The target was a zinc finger CGNR domain-containing protein from Alphaproteobacteria. Its site centred on the end of an alanine-rich helix and the glycine-rich loop that follows, a surface of small side chains and exposed backbone.

Target sequence: MSLPPPLAPPGIVVPAPRDDLCLDFANTRYWRGSDPATETLNAPADLIDWAASAGADPMLTAALRRRWEEDPEGAVRAFERTVREREAIYGVFAALAAGGGPAEDDLEALNVALARAPARGRLAARDGRFAWQIAAPLALETILAPIFWSAGDLLTGTRLGRVRQCANPQCRWLFLDDSKSANRRWCAMSQCGNRAKAHRHYMRRKQQAEDRNEQTATDPL

The binder was a 124-residue nanobody, starting from this sequence: QVQLQESGGGLVQAGGSLRLSCTTSGFTLSNYGMSWFRQAPGEEREFVGEIGAYGGPTRYADSVKGRFTISRDNAKNTFYLQMNSLKTEDTAVYYCARRKSGSTGYGLSEYDPWGQGTQVTVSS

All structures and binding outcomes here were computational predictions, and none was measured. Residues are numbered sequentially along each chain, not by an antibody scheme. Each trial made replacements in the incumbent, the best binder so far.

Trial 1 combined R99K and G102K in CDR3. Binder R99 had lain against target A98, G99 and G100, hydrogen-bonding to the A98 backbone, while binder G102 shared a backbone hydrogen bond with target G101. The variant's predicted affinity, set against the incumbent's, came out far behind. No reliable bound arrangement emerged. A long side chain may not have fitted where glycine approached the loop, though the replacements were not tested separately.

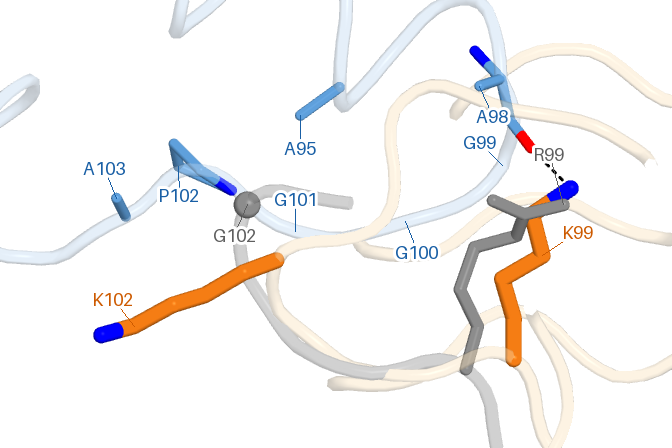
R99K and G102K near target A95 and A98 through A103, with old side chains gray, new ones orange and target residues blue. Each close-up shows one of several predicted models, with close polar atoms joined by dashes; the text follows the consensus of the predictions, so the two can differ.

Trial 2 paired Y54N in CDR2, where tyrosine had rested on target L96, with G102D, at the glycine bonded to target G101. In predicted binding, the advantage went to the incumbent by a wide margin. The variant could not be placed with confidence, perhaps because it lost a ring suited to leucine while crowding a close backbone contact.

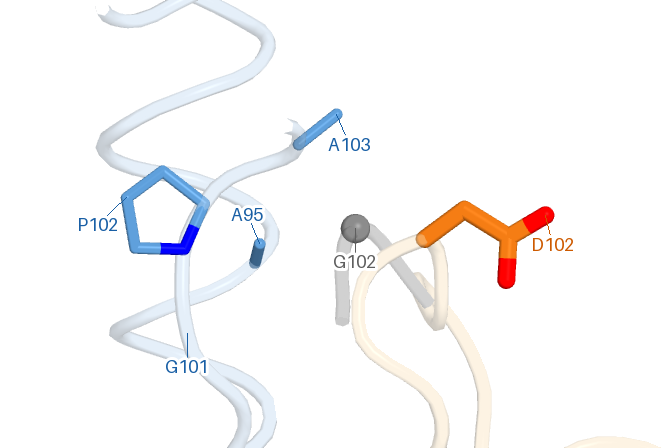
G102D, overlaid on the earlier pose, beside target A95, G101, P102 and A103.

Trial 3 made Y54F and R99K, at the residues touching target L96 and target A98 through G100, respectively. As a result, predicted affinity increased, and the variant became the incumbent. Binder F54 stayed on L96, and K99 kept the A98 backbone bond and the G100 contact. Binder Y106 also bonded to the A98 backbone, while binder T104 lost its hydrogen bond to target R172. Neither replacement could be credited alone, but the tolerance of lysine here cast suspicion on G102K in trial 1.

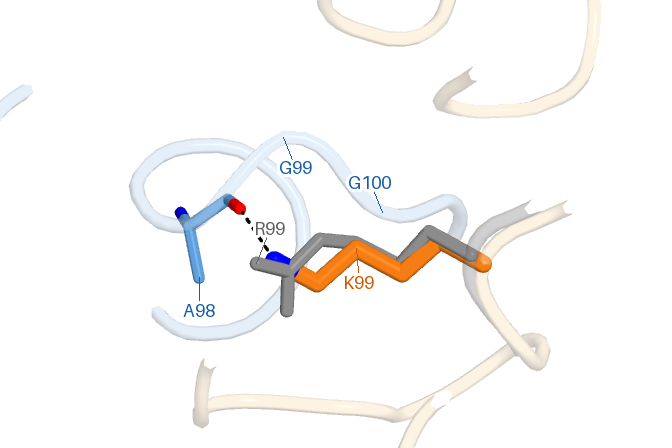
R99K beside target A98, G99 and G100.

Trial 4 introduced E50L and F54Y in CDR2. The glutamate had only grazed target A98 and G99, and the phenylalanine lay on target L96. The thing to know about this pair is that it strengthened the modelled interaction, so both were carried forward. Binder Y54 now reached target G101 and P102 as well as L96. Binder L50 remained peripheral, while K99 settled against target A98 and G99, although it and Y106 lost their hydrogen bonds to A98. Removing a charge beside an uncharged surface plausibly helped, as may the tyrosine's broader contact.

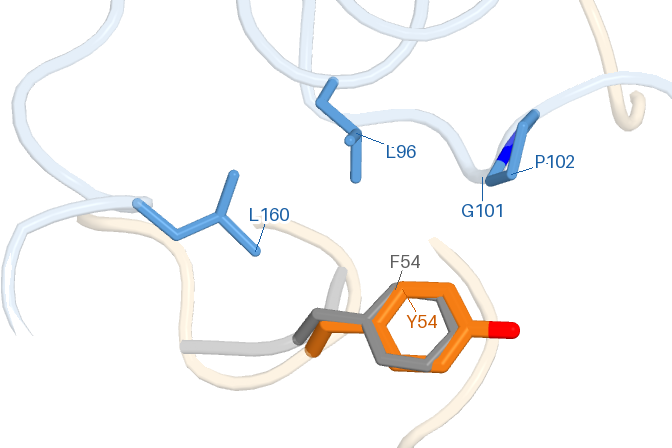
F54Y among target L96, G101, P102 and L160.

Trial 5 brought together N31K in CDR1, G56T in CDR2 and Y106F in CDR3. Binder N31 had brushed target G101, G56 had no lasting contact, and Y106 leaned on target A98. The predicted effect on binding was favorable, and all three entered the incumbent. Binder T56 reached target L160, and L50 closed onto target G99, while K31 and F106 touched what their predecessors had. Threonine's small, partly nonpolar side chain meeting leucine was a likely contributor, though it was not isolated.

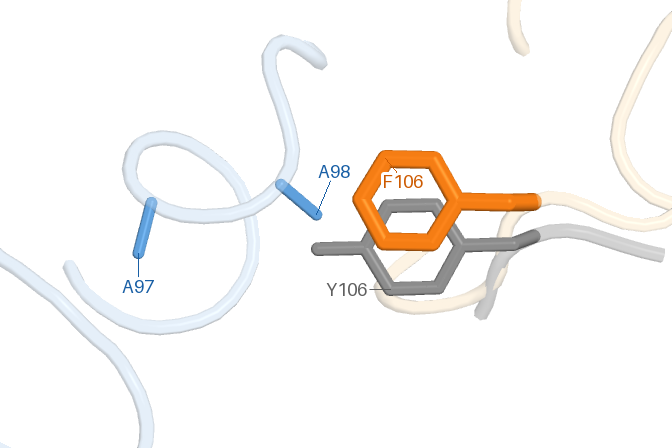
Y106F beside target A97 and A98.

Trial 6 tried L50D and A53M in CDR2. Binder L50 had touched target G99, while A53 bonded backbone to backbone with that glycine and sat against target G100. Predicted affinity fell relative to the incumbent. Binder D50 made only faint contact, and M53 touched target G100 and G101 but lost the backbone bond. Binder D62 gained a salt bridge to target R185, which also came near the like-charged binder K65. Charge at position 50 or bulk at 53 probably disturbed the fit around the loop.

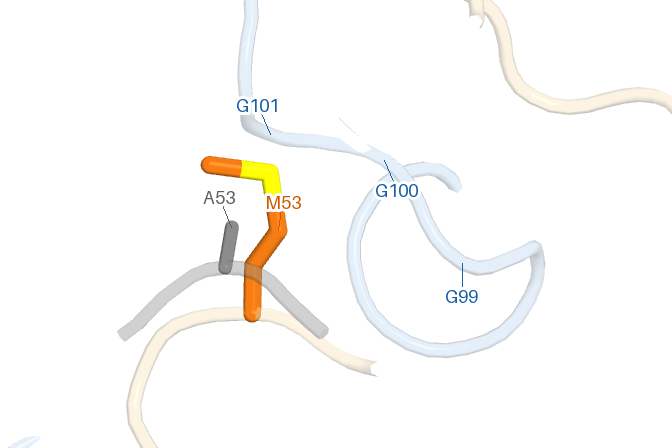
A53M against target G99, G100 and G101.

Trial 7 made K99M and T104L in CDR3, where lysine had spanned target A98 through G100 and threonine touched target A94. The variant's computed affinity came out behind the incumbent's. Binder L104 added target A95, but M99 and L50 both lost target G99, and F106 lost target A98. Extra nonpolar contact on the helix apparently did not repay a looser hold on the start of the loop.

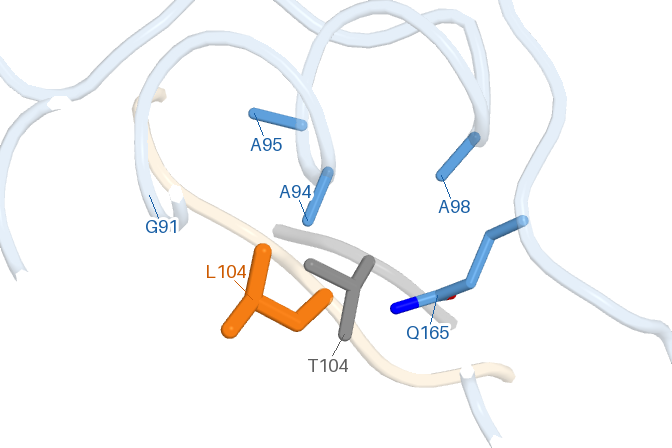
T104L near target G91, A94, A95, A98 and Q165.

Trial 8 placed aromatic rings in CDR3 through G102W and T104F. The glycine had bonded to the target G101 backbone, and the threonine had rested on target A94. The comparison of predicted binding heavily favored the incumbent. With no dependable pose to inspect, crowding by either ring was only a reasonable guess.

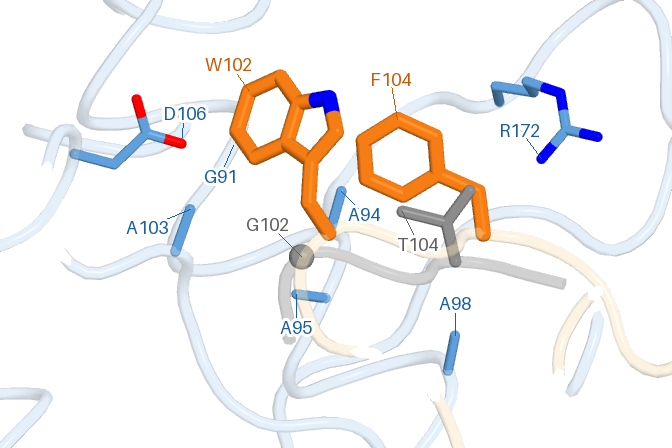
G102W and T104F near target A94, A95, A103, D106 and R172.

Trial 9 combined T56W, at the contact with target L160, and K100H, at a CDR3 residue that had skimmed target G101. With these replacements, predicted affinity decreased sharply. Binder W56 spread over target L96, L160 and G161, while H100 scarcely met target G100. Binder G33 gained a backbone bond to target G99, but P57 shifted from target G161 to A97 and G99, A53 came off target G100, and Y54 left target P102. The tryptophan may have won its contacts by displacing its neighbours.

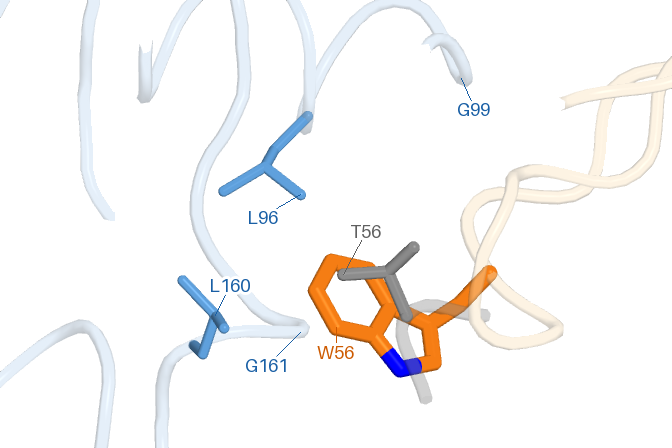
T56W among target L96, G99, L160 and G161.

Trial 10 made Y54A and G102E. The tyrosine had covered target L96 and P102, and the glycine had bonded to target G101. The point to note is that the pair greatly weakened the predicted interaction. No convincing complex formed in the model. As in trial 2, losing the ring, adding a side chain at binder position 102, or both could have been responsible.

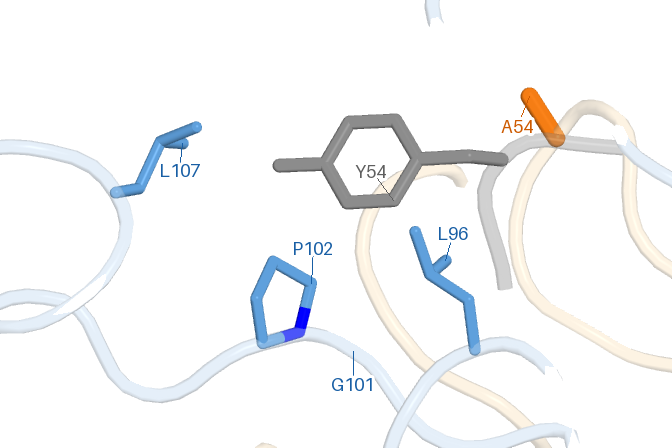
Y54A, overlaid on the earlier pose, beside target L96, G101, P102 and L107.

Trial 11 joined G33A in CDR1 to A53H and R59L in CDR2. Binder G33 had lightly touched target G99 through G101, and A53 had held target G99 and G100. Binder R59 had hydrogen-bonded to the target A97 backbone and lain against A98. The computed effect on binding was strongly unfavorable. The pose was uncertain, but larger residues near the loop may have blocked its approach, and a leucine side chain could not supply arginine's hydrogen bond.

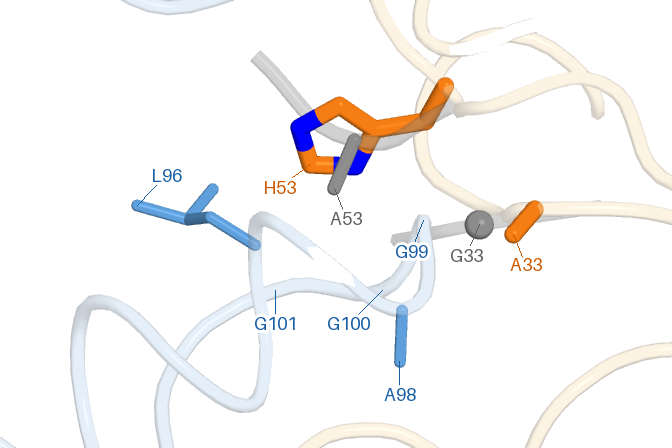
A53H and G33A near target L96 and A98 through G101.

Trial 12 restored two starting residues with L50E and T56G, where leucine had touched target G99 and threonine target L160. Relative to the incumbent, expected affinity fell steeply. Both contacts faded, and binder R59 lost its bond to target A97. Binder K99 traded close packing against target A98 for a hydrogen bond to its backbone. This suggested that L50, T56 or both had contributed to the earlier gains.

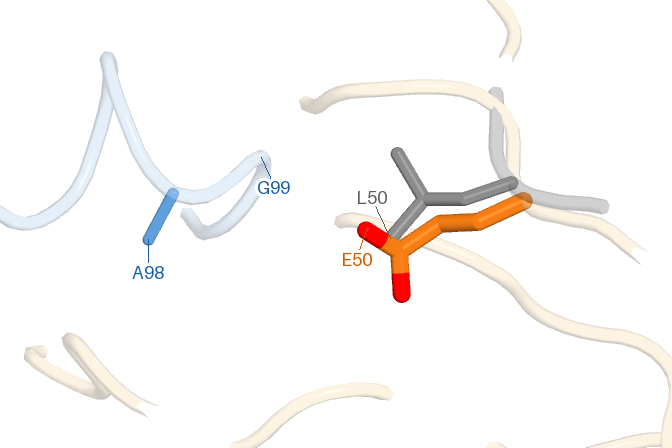
L50E beside target A98 and G99.

Trial 13 tested R59V and S101H. The arginine had engaged target A97 and A98, while the CDR3 serine only brushed target G101 through A103. Set against the incumbent, the variant came out far behind in modelled affinity. Binder H101 and Y54 settled on target G101, and binder G33 and K99 gained hydrogen bonds to the target backbone. However, V59 made no steady contact, L50 and K99 left target G99, and T56 left target L160. Valine was probably too short to take over arginine's anchoring role, though histidine may also have shifted the fit.

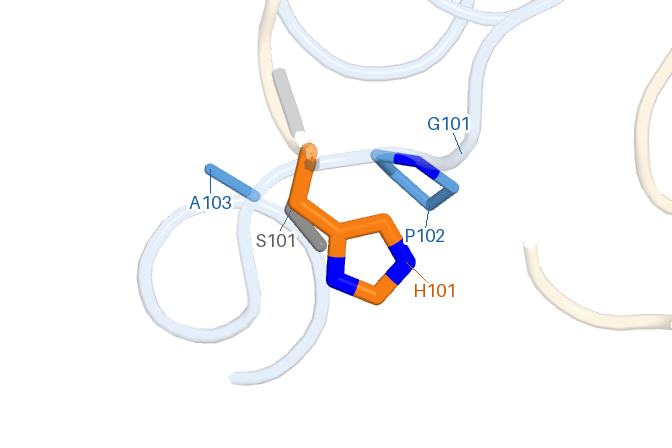
S101H beside target G101, P102 and A103.

Trial 14 combined Y54F, S101R and T104S. Binder Y54 had covered target L96 and P102, S101 had skirted the loop, and T104 had touched target A94. In predicted binding, a large advantage went to the incumbent. Binder R101 met target G101, bonded to the P102 backbone and formed a salt bridge with target E104. Binder S104 kept A94 and bonded to target R172. Yet F54 retained only L96, and the contacts of L50 and K99 with target G99 and of T56 with target L160 vanished again. New polar contacts seemingly could not offset that lost packing.

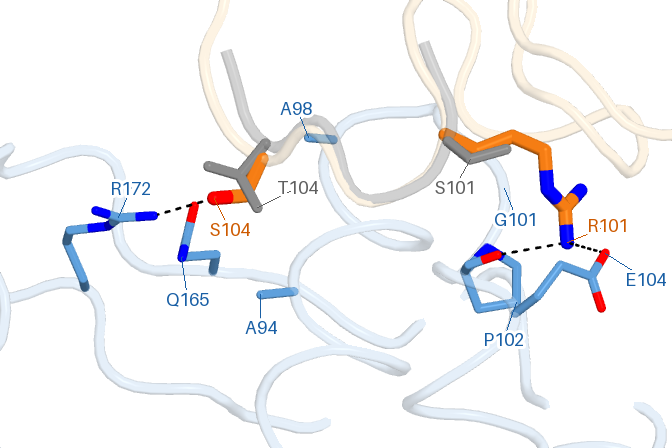
T104S and S101R near target A94, G101, P102, E104 and R172.

Trial 15 made K31L and G33K in CDR1, where lysine had grazed target G101 and glycine had bordered target G99 through G101. As a result, predicted affinity decreased greatly. No trustworthy pose remained to explain why, although, together with trial 11, the result hinted at little room for a side chain at binder position 33.

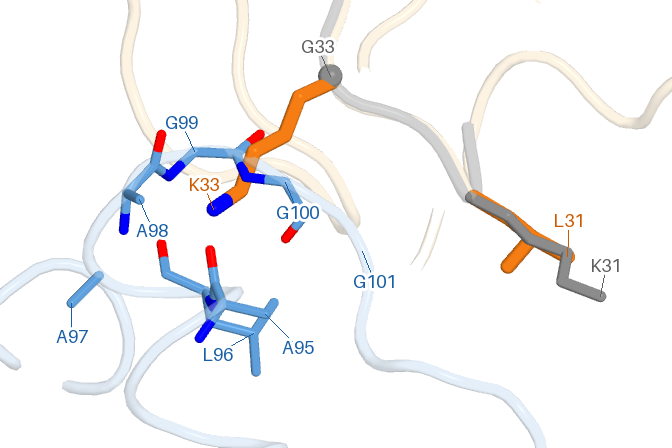
K31L and G33K, overlaid on the earlier pose, near target A95 through G101.

The best design overall came from trial 5 and was predicted to bind far better than the start, with a confidently modelled interface. It carried N31K, E50L, G56T, R99K and Y106F.

Its sequence: QVQLQESGGGLVQAGGSLRLSCTTSGFTLSKYGMSWFRQAPGEEREFVGLIGAYGTPTRYADSVKGRFTISRDNAKNTFYLQMNSLKTEDTAVYYCARKKSGSTGFGLSEYDPWGQGTQVTVSS

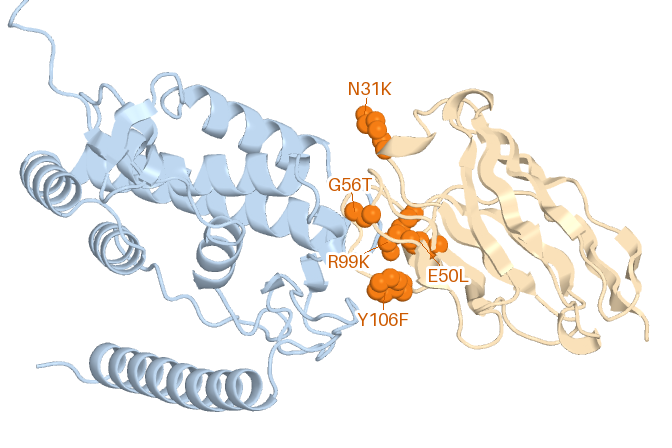
The whole final complex, with the target pale blue, the binder pale orange and side chains that differ from the start as orange spheres.

Against this target, the predictions favored a close fit around the helix end and glycine loop. Small binder residues, A53 and G102, made backbone hydrogen bonds to target G99 and G101, while the long R59 reached the target A97 backbone. Around them, the favored binder had nonpolar L50 on target G99, aromatic Y54 on target L96 and P102, and compact T56 and P57 on target L160 and G161. In CDR3, it laid K99 along target A98 through G100, the modest T104 on target A94, and the F106 ring on target A98.

Because replacements always came in groups, the cautions for single positions remained inferences. The predictions disfavored designs that enlarged binder G33, A53, S101 or G102, put an acid at 50 or a bulky ring at 56, or gave up the ring at 54 or the arginine at 59. Added hydrogen bonds and salt bridges did not improve predicted binding when the central packing loosened.